# Side-chain substitutions in a minibinder against a sigma-70 region 2 domain

A tyrosine projects from a helix at one end of the site studied here, beside a stretch of phenylalanine and methionine side chains bordered by charged residues. The target is an RNA polymerase sigma-70 region 2 domain-containing protein from a candidate division KSB1 bacterium. All structures and outcomes below are computed predictions, and no binding has been measured.

Target sequence, possibly a single domain of the protein: MHVCKSAEFERLARDNMDALYTRAMRIARTAPQAEALVQSTFSHAYSRFDSYDYSIGFRDWLFKILEMKSLKKNGERMQRSK

Starting design, a 79-residue minibinder: SERTRHRVRVALLPTKLVIFIAQVELRRGEINPAHARRAANEQLRVADVQKEIAKDDPATVREIESLKKQLREILAALN

In silico complex, binder last:
């Protein structure tokens, strides 16, 4: 029987979803953009969950991923706006 | 209202997460059927509540029906 990685990740994600979304709303200009950042953050976190370092709080880990993704989006916007 | 649309959008974030994880796990052959079935059924109930809240917003209702279709496809794949 497989260990239920999805149940553990879903629990951790739900416990931190409001905080992550609130942070994403401060970065994004619109609610759909904030939602996309949240989804992208969870997708990345799930793909890396096996190497998650428990000495870092899960919320802090999500914030690092969110920050990484927002820097890419900001760079793309700055590049496009010239 | 826009406030209602926002609350519904936020309430459906867990639904989208459950769908994403299940789809990845189905592709990898790693899905736990008992958990996936419980999670998908829970999110179907959430979707029905949110559809009633958003019933006067056709675009939101269409999004919710799309999520429900994806949840039902996941459940069908587990049989």
């Amino acid at each position: 029987m497989h260990v239920c990685k999805s149940a553990e990740f879903e629990r951790l994600a739900r416990d931190n979803m409001d905080a992550l979304y609130t942070r994403a709303m401060r970065i994004a200009r619109t609610a759909p953009q904030a939602e996309a950042l949240v989804q992208s953050t969870f997708s990345h976190a799930y793909s890396r969950f096996d190497s998650y370092d428990y000495s870092i709080g899960f919320r802090d880990w999500l914030f690092k991923i969110l920050e990484m993704k927002s820097l890419k989006k900001n760079g793309e916007r700055m590049q496009r706006s010239k | 209202s826009e406030r209602t649309r926002h609350r519904v959008r936020v309430a459906l974030l867990p639904t989208k997460l459950v769908i994403f994880i299940a789809q990845v796990e189905l592709r990898r052959g790693e899905i736990n059927p008992a958990h996936a079935r419980r999670a998908a059924n829970e999110q179907l109930r959430v979707a029905d509540v949110q559809k009633e809240i958003a019933k006067d917003d056709p675009a939101t209702v269409r999004e919710i029906e799309s999520l429900k279709k994806q949840l039902r496809e996941i459940l069908a794949a587990l049989n």

The binder lays its first helix across the site, from target Y21 to target Y46, with further contacts from the following loop and second helix. Each variant makes one substitution in the running best, initially the starting design, and is compared with it.

## 1. A39F

A39, on the binder's second helix, only grazes target E10. With phenylalanine here, predicted affinity decreases sharply. The ring rests against target A7 and E10, but may crowd the interface or cover a carboxylate that prefers water.

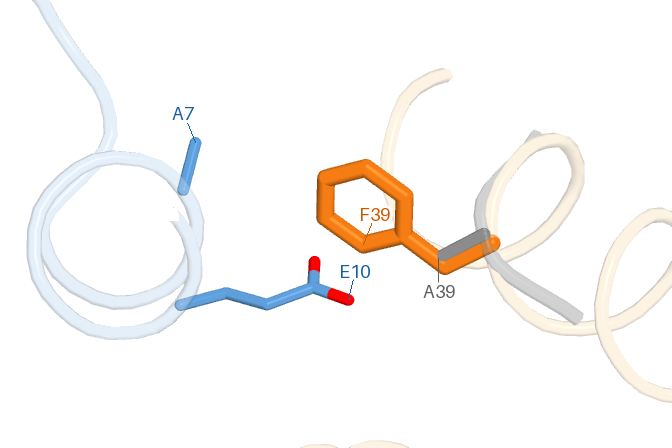
A39F beside target A7 and E10, with the old side chain gray, the new one orange and target residues blue. In every panel, a dashed line is a polar contact in that particular model; the text follows the consensus of the predictions, so the two can differ.

## 2. I21F

Binder I21, on the first helix, nestles among target S6, F9, E10 and Y46. The phenylalanine variant scores far below the running best. The model finds no reliable placement for it, which suggests that a rigid ring does not fit the space isoleucine fills.

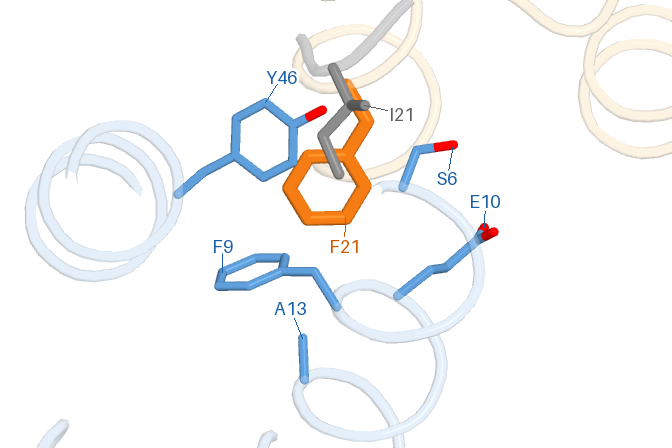
I21F among target S6, F9, E10, A13 and Y46.

## 3. F20H

One position earlier, binder F20 lies against target S43 and Y46. Histidine improves predicted binding, and this variant becomes the running best. H20 gives up the Y46 contact but stays against S43 and hydrogen-bonds to it. A polar ring probably suits the serine hydroxyl better than a purely hydrocarbon one.

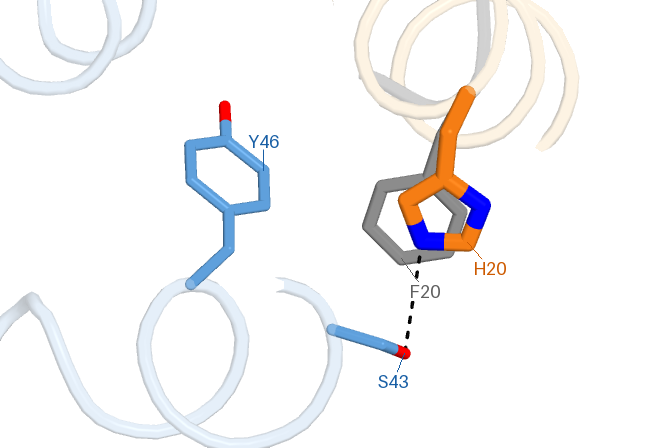
F20H with target S43 and Y46.

## 4. I21K

Lysine now replaces the isoleucine lodged among target S6, F9, E10 and Y46. The variant is predicted to bind far more weakly. K21 still touches F9 and Y46, and gains a salt bridge to E10 and a hydrogen bond to S6, while binder N32 loses target C4. These polar bonds apparently cannot repay the cost of putting a charge in a partly hydrophobic pocket.

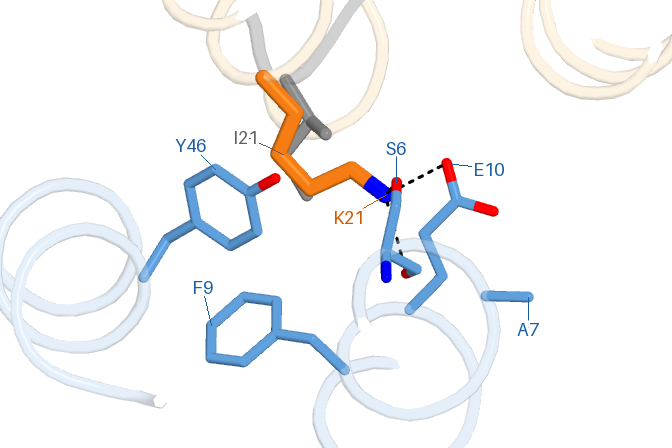
I21K among target S6, A7, F9, E10 and Y46.

## 5. E42D

E42, on the binder's second helix, forms a salt bridge with target R14. Shortening it to aspartate leaves predicted binding essentially unchanged, and E42 stays. D42 makes no lasting target contact, so the bridge seems to contribute little.

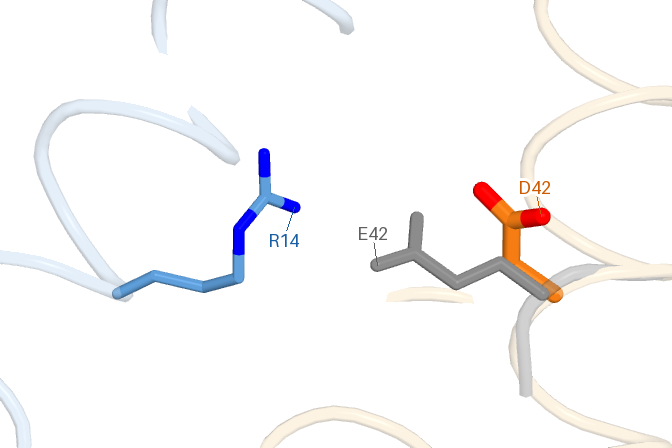
E42D near target R14.

## 6. L17R

Binder L17, midway along the first helix, meets target F9 and F42. Arginine here is greatly inferior by the score. No dependable bound arrangement emerges, plausibly because a long, charged side chain is poorly accommodated against aromatic rings.

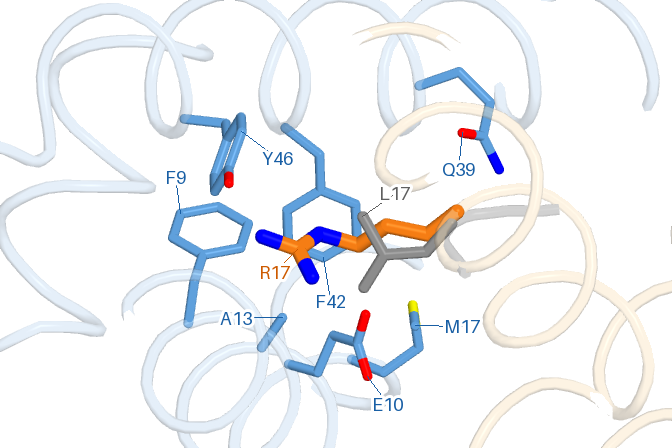
L17R laid onto the earlier design's pose, near target F9, E10, A13, M17, Q39, F42 and Y46.

## 7. E25D

Late in the first helix, binder E25 leans on target Y46 and hydrogen-bonds to it. With aspartate, predicted affinity increases, and the running best now carries F20H+E25D. D25 makes the same contacts, so these alone do not explain the gain. A shorter side chain may hold the bond with less loss of flexibility.

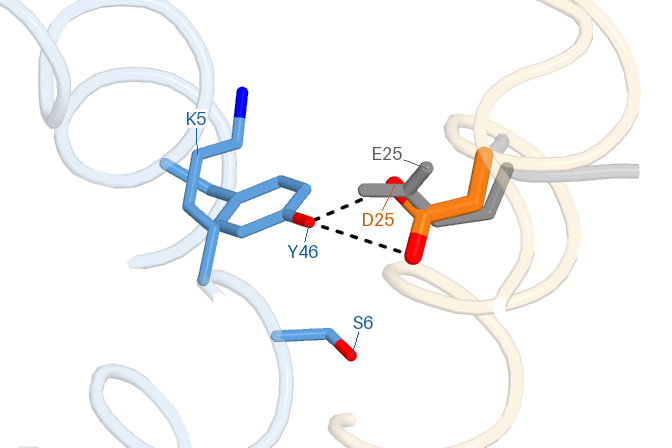
E25D with target K5, S6 and Y46.

## 8. L13F

Binder L13 sits between target M17, Y21 and E35. Predicted binding is reduced when it becomes phenylalanine. F13 keeps those partners, but binder R9 loses target A31 and binder K16 no longer lies closely against E35. The larger ring may nudge this end of the helix away.

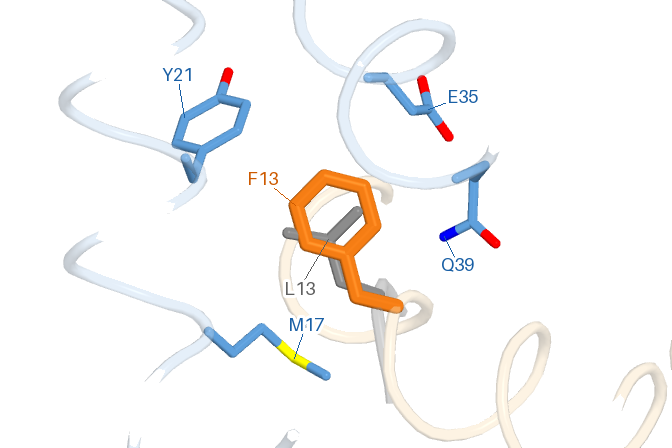
L13F among target M17, Y21, E35 and Q39.

## 9. R38E

R38, on the binder's second helix, has no persistent contact with the target. The charge-reversed variant scores level with the running best and is not kept. E38 finds no partner either, consistent with a position outside the interface.

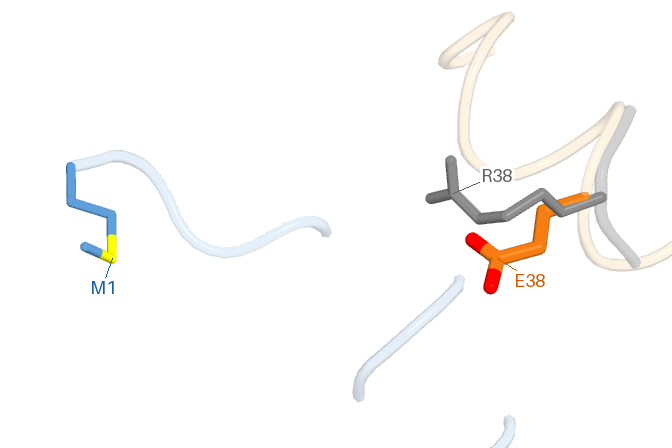
R38E with target M1.

## 10. L17A

In the running best, binder L17 touches target F9, E10 and F42. Trimming it to alanine causes a large decrease in predicted affinity. A17 makes no stable contact, and binder R9, K16 and E42 each lose an interaction. Taken with L17R, this suggests that the position needs both bulk and hydrophobic character.

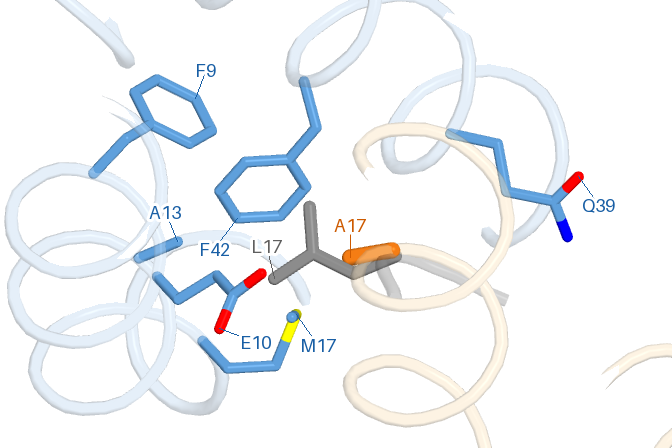
L17A facing target F9, E10, A13, M17, Q39 and F42.

## 11. I21W

Tryptophan is the next replacement for binder I21, in its pocket of target S6, F9, E10 and Y46. Predicted binding is severely reduced. As with phenylalanine, the model cannot place the binder with confidence. The pocket seems to favor a compact aliphatic group over either a ring or a charge.

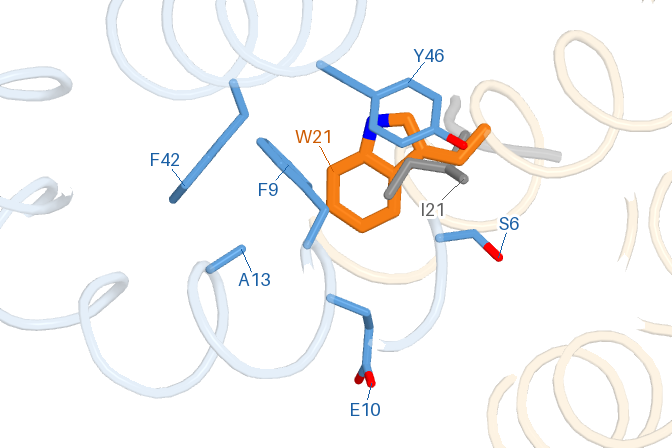
I21W among target S6, F9, E10, A13, F42 and Y46.

## 12. D25N

Binder D25 touches and hydrogen-bonds to target Y46. Its neutral counterpart, asparagine, scores below the running best. N25 preserves both interactions, so the contacts leave the loss unexplained. A carboxylate may accept the tyrosine's hydrogen bond more strongly than an amide, though the earlier glutamate suggests that length matters too.

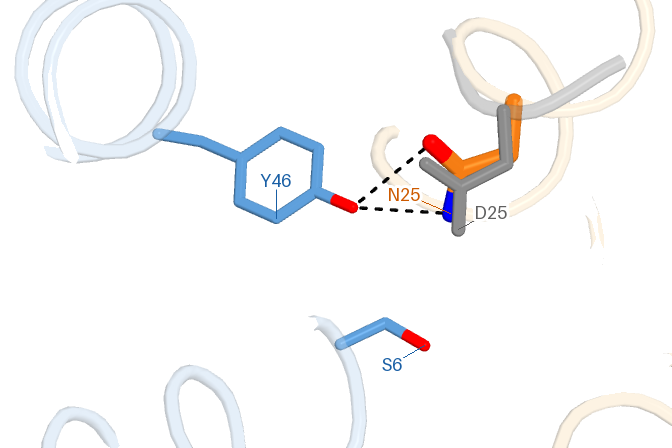
D25N with target S6 and Y46.

## 13. E42Q

Glutamine removes the charge with which binder E42 pairs with target R14. Predicted affinity is about the same, and the substitution is set aside. Q42 only brushes R14, while binder L17 gains a contact with target M17. Again the salt bridge looks dispensable.

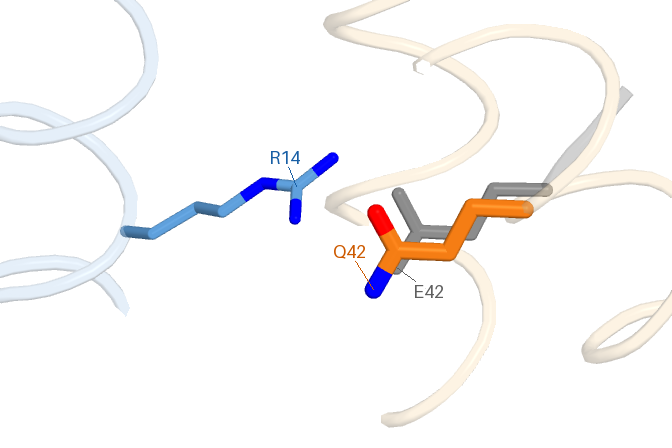
E42Q near target R14.

## 14. R28N

At the end of the first helix, binder R28 lies close to another positive charge, target K5. The asparagine variant scores on a par with the running best, which retains R28. N28 has no regular target contact. Any repulsion it removes is probably weak, as expected between flexible charges in water.

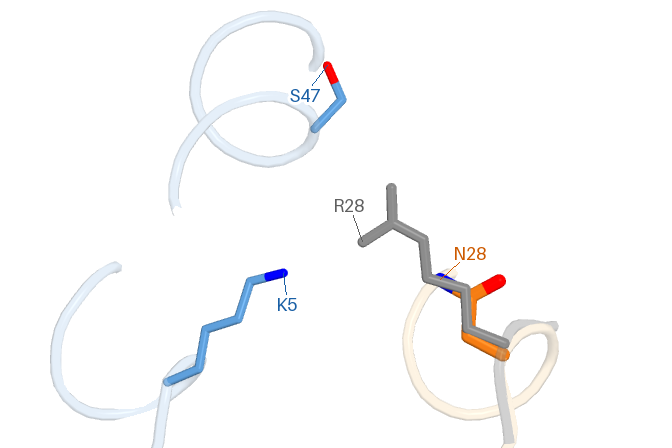
R28N near target K5 and S47.

## 15. Q43W

Q43, on the binder's second helix, makes only a glancing contact with target R14. With tryptophan, the design is predicted to bind more weakly. W43 lies against R14 and binder V18 reaches target E10, but binder R9, K16 and L17 lose contacts with A31, E35 and E10, respectively. Bulk here may shift the first helix from its seat.

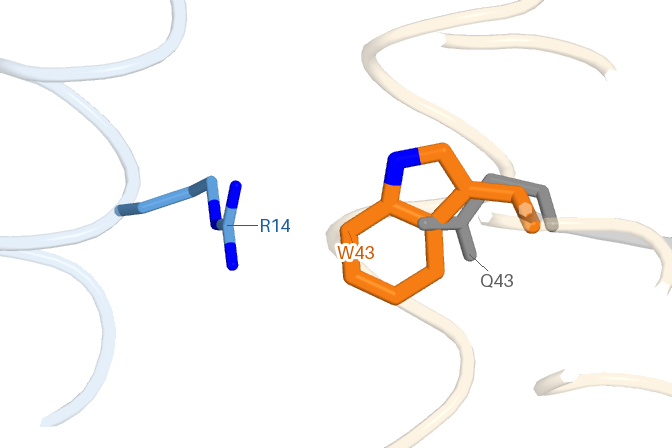
Q43W beside target R14.

## 16. H35M

H35, on the binder's second helix, covers target C4, S6 and A7 and hydrogen-bonds to E10. Methionine is inferior by the score. M35 retains C4 and A7 but loses S6 and the hydrogen bond. Other contacts rearrange: binder L17 gains target A13 and M17, while binder N32 loses C4 and D25 no longer rests on Y46. The histidine's bond probably helps position the binder.

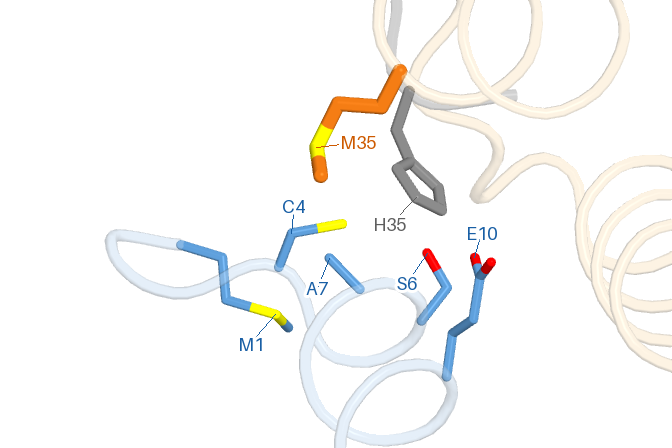
H35M among target M1, C4, S6, A7 and E10.

## 17. E42K

Lysine reverses the charge of binder E42, the salt-bridge partner of target R14. Predicted binding shows no clear change, so E42 remains. K42 has no sustained target contact, and binder L17 picks up target A13 and M17. With shortening, neutralization and reversal all tolerated, this position appears permissive.

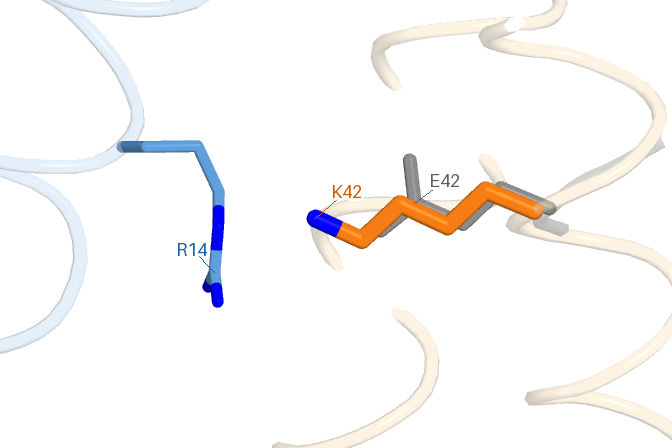
E42K near target R14.

## 18. H6T

Near the start of the first helix, binder H6 rests on target Y21. Threonine scores about the same and is not carried forward. T6 scarcely reaches Y21, and binder R9 loses target A31, suggesting that these outer contacts matter little.

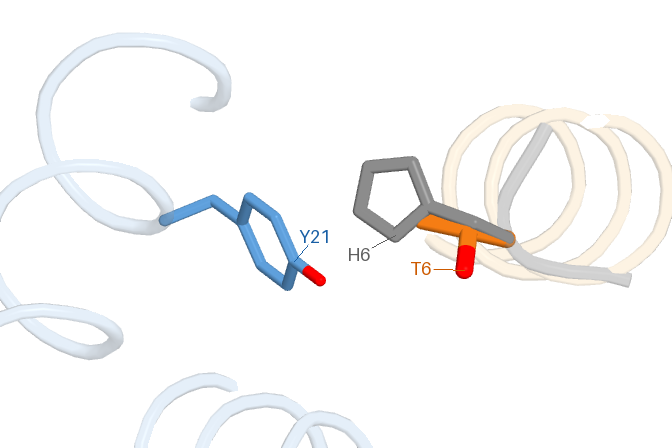
H6T beside target Y21.

## 19. R9W

Binder R9 runs along target A31, P32 and E35, forming a salt bridge with E35. Tryptophan leaves predicted affinity roughly unchanged, and R9 is retained. W9 instead touches target Y21, E35, V38 and Q39, hydrogen-bonding to Q39. Binder R5 and H6 make new polar bonds to E35, while V10 and L13 lose Y21. The gains and losses seem to cancel.

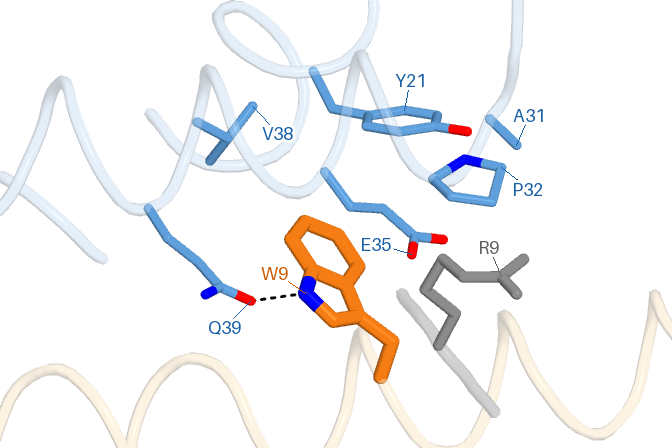
R9W among target Y21, A31, P32, E35, V38 and Q39.

## The final design and what the target favors

The overall best design carries F20H+E25D and scores far above the starting design, with a confidently modelled interface.

Final sequence: SERTRHRVRVALLPTKLVIHIAQVDLRRGEINPAHARRAANEQLRVADVQKEIAKDDPATVREIESLKKQLREILAALN

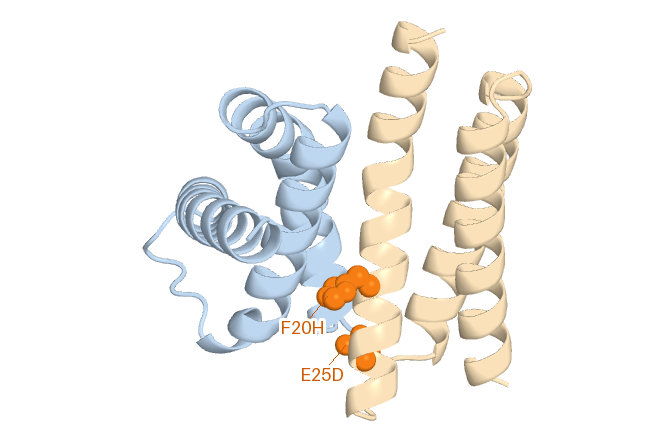
The whole final complex, with the target pale blue, the binder pale orange and the side chains that differ from the start as orange spheres.

The predictions favor medium-sized aliphatic side chains along the binder's first helix. L17 against target F9 and F42, and I21 among target S6, F9, E10 and Y46, appear to carry the interface, since every replacement tried at either greatly reduces predicted binding. L13, against target M17 and Y21, is also preferred to an aromatic ring.

Around this core, the predictions favor well-matched polar groups: histidine at binder position 20 for target S43, aspartate at 25 for target Y46, and histidine at 35 for target E10. Binder positions 6, 9, 28, 38 and 42 tolerate the substitutions tried, without gaining from them.

The changes to avoid, on these predictions, are positive charge at binder positions 17 and 21, trimming 17 to alanine, and large rings at 13, 21, 39 and 43. An added contact or salt bridge does not by itself raise predicted affinity, and fit within the hydrophobic core appears to count for more.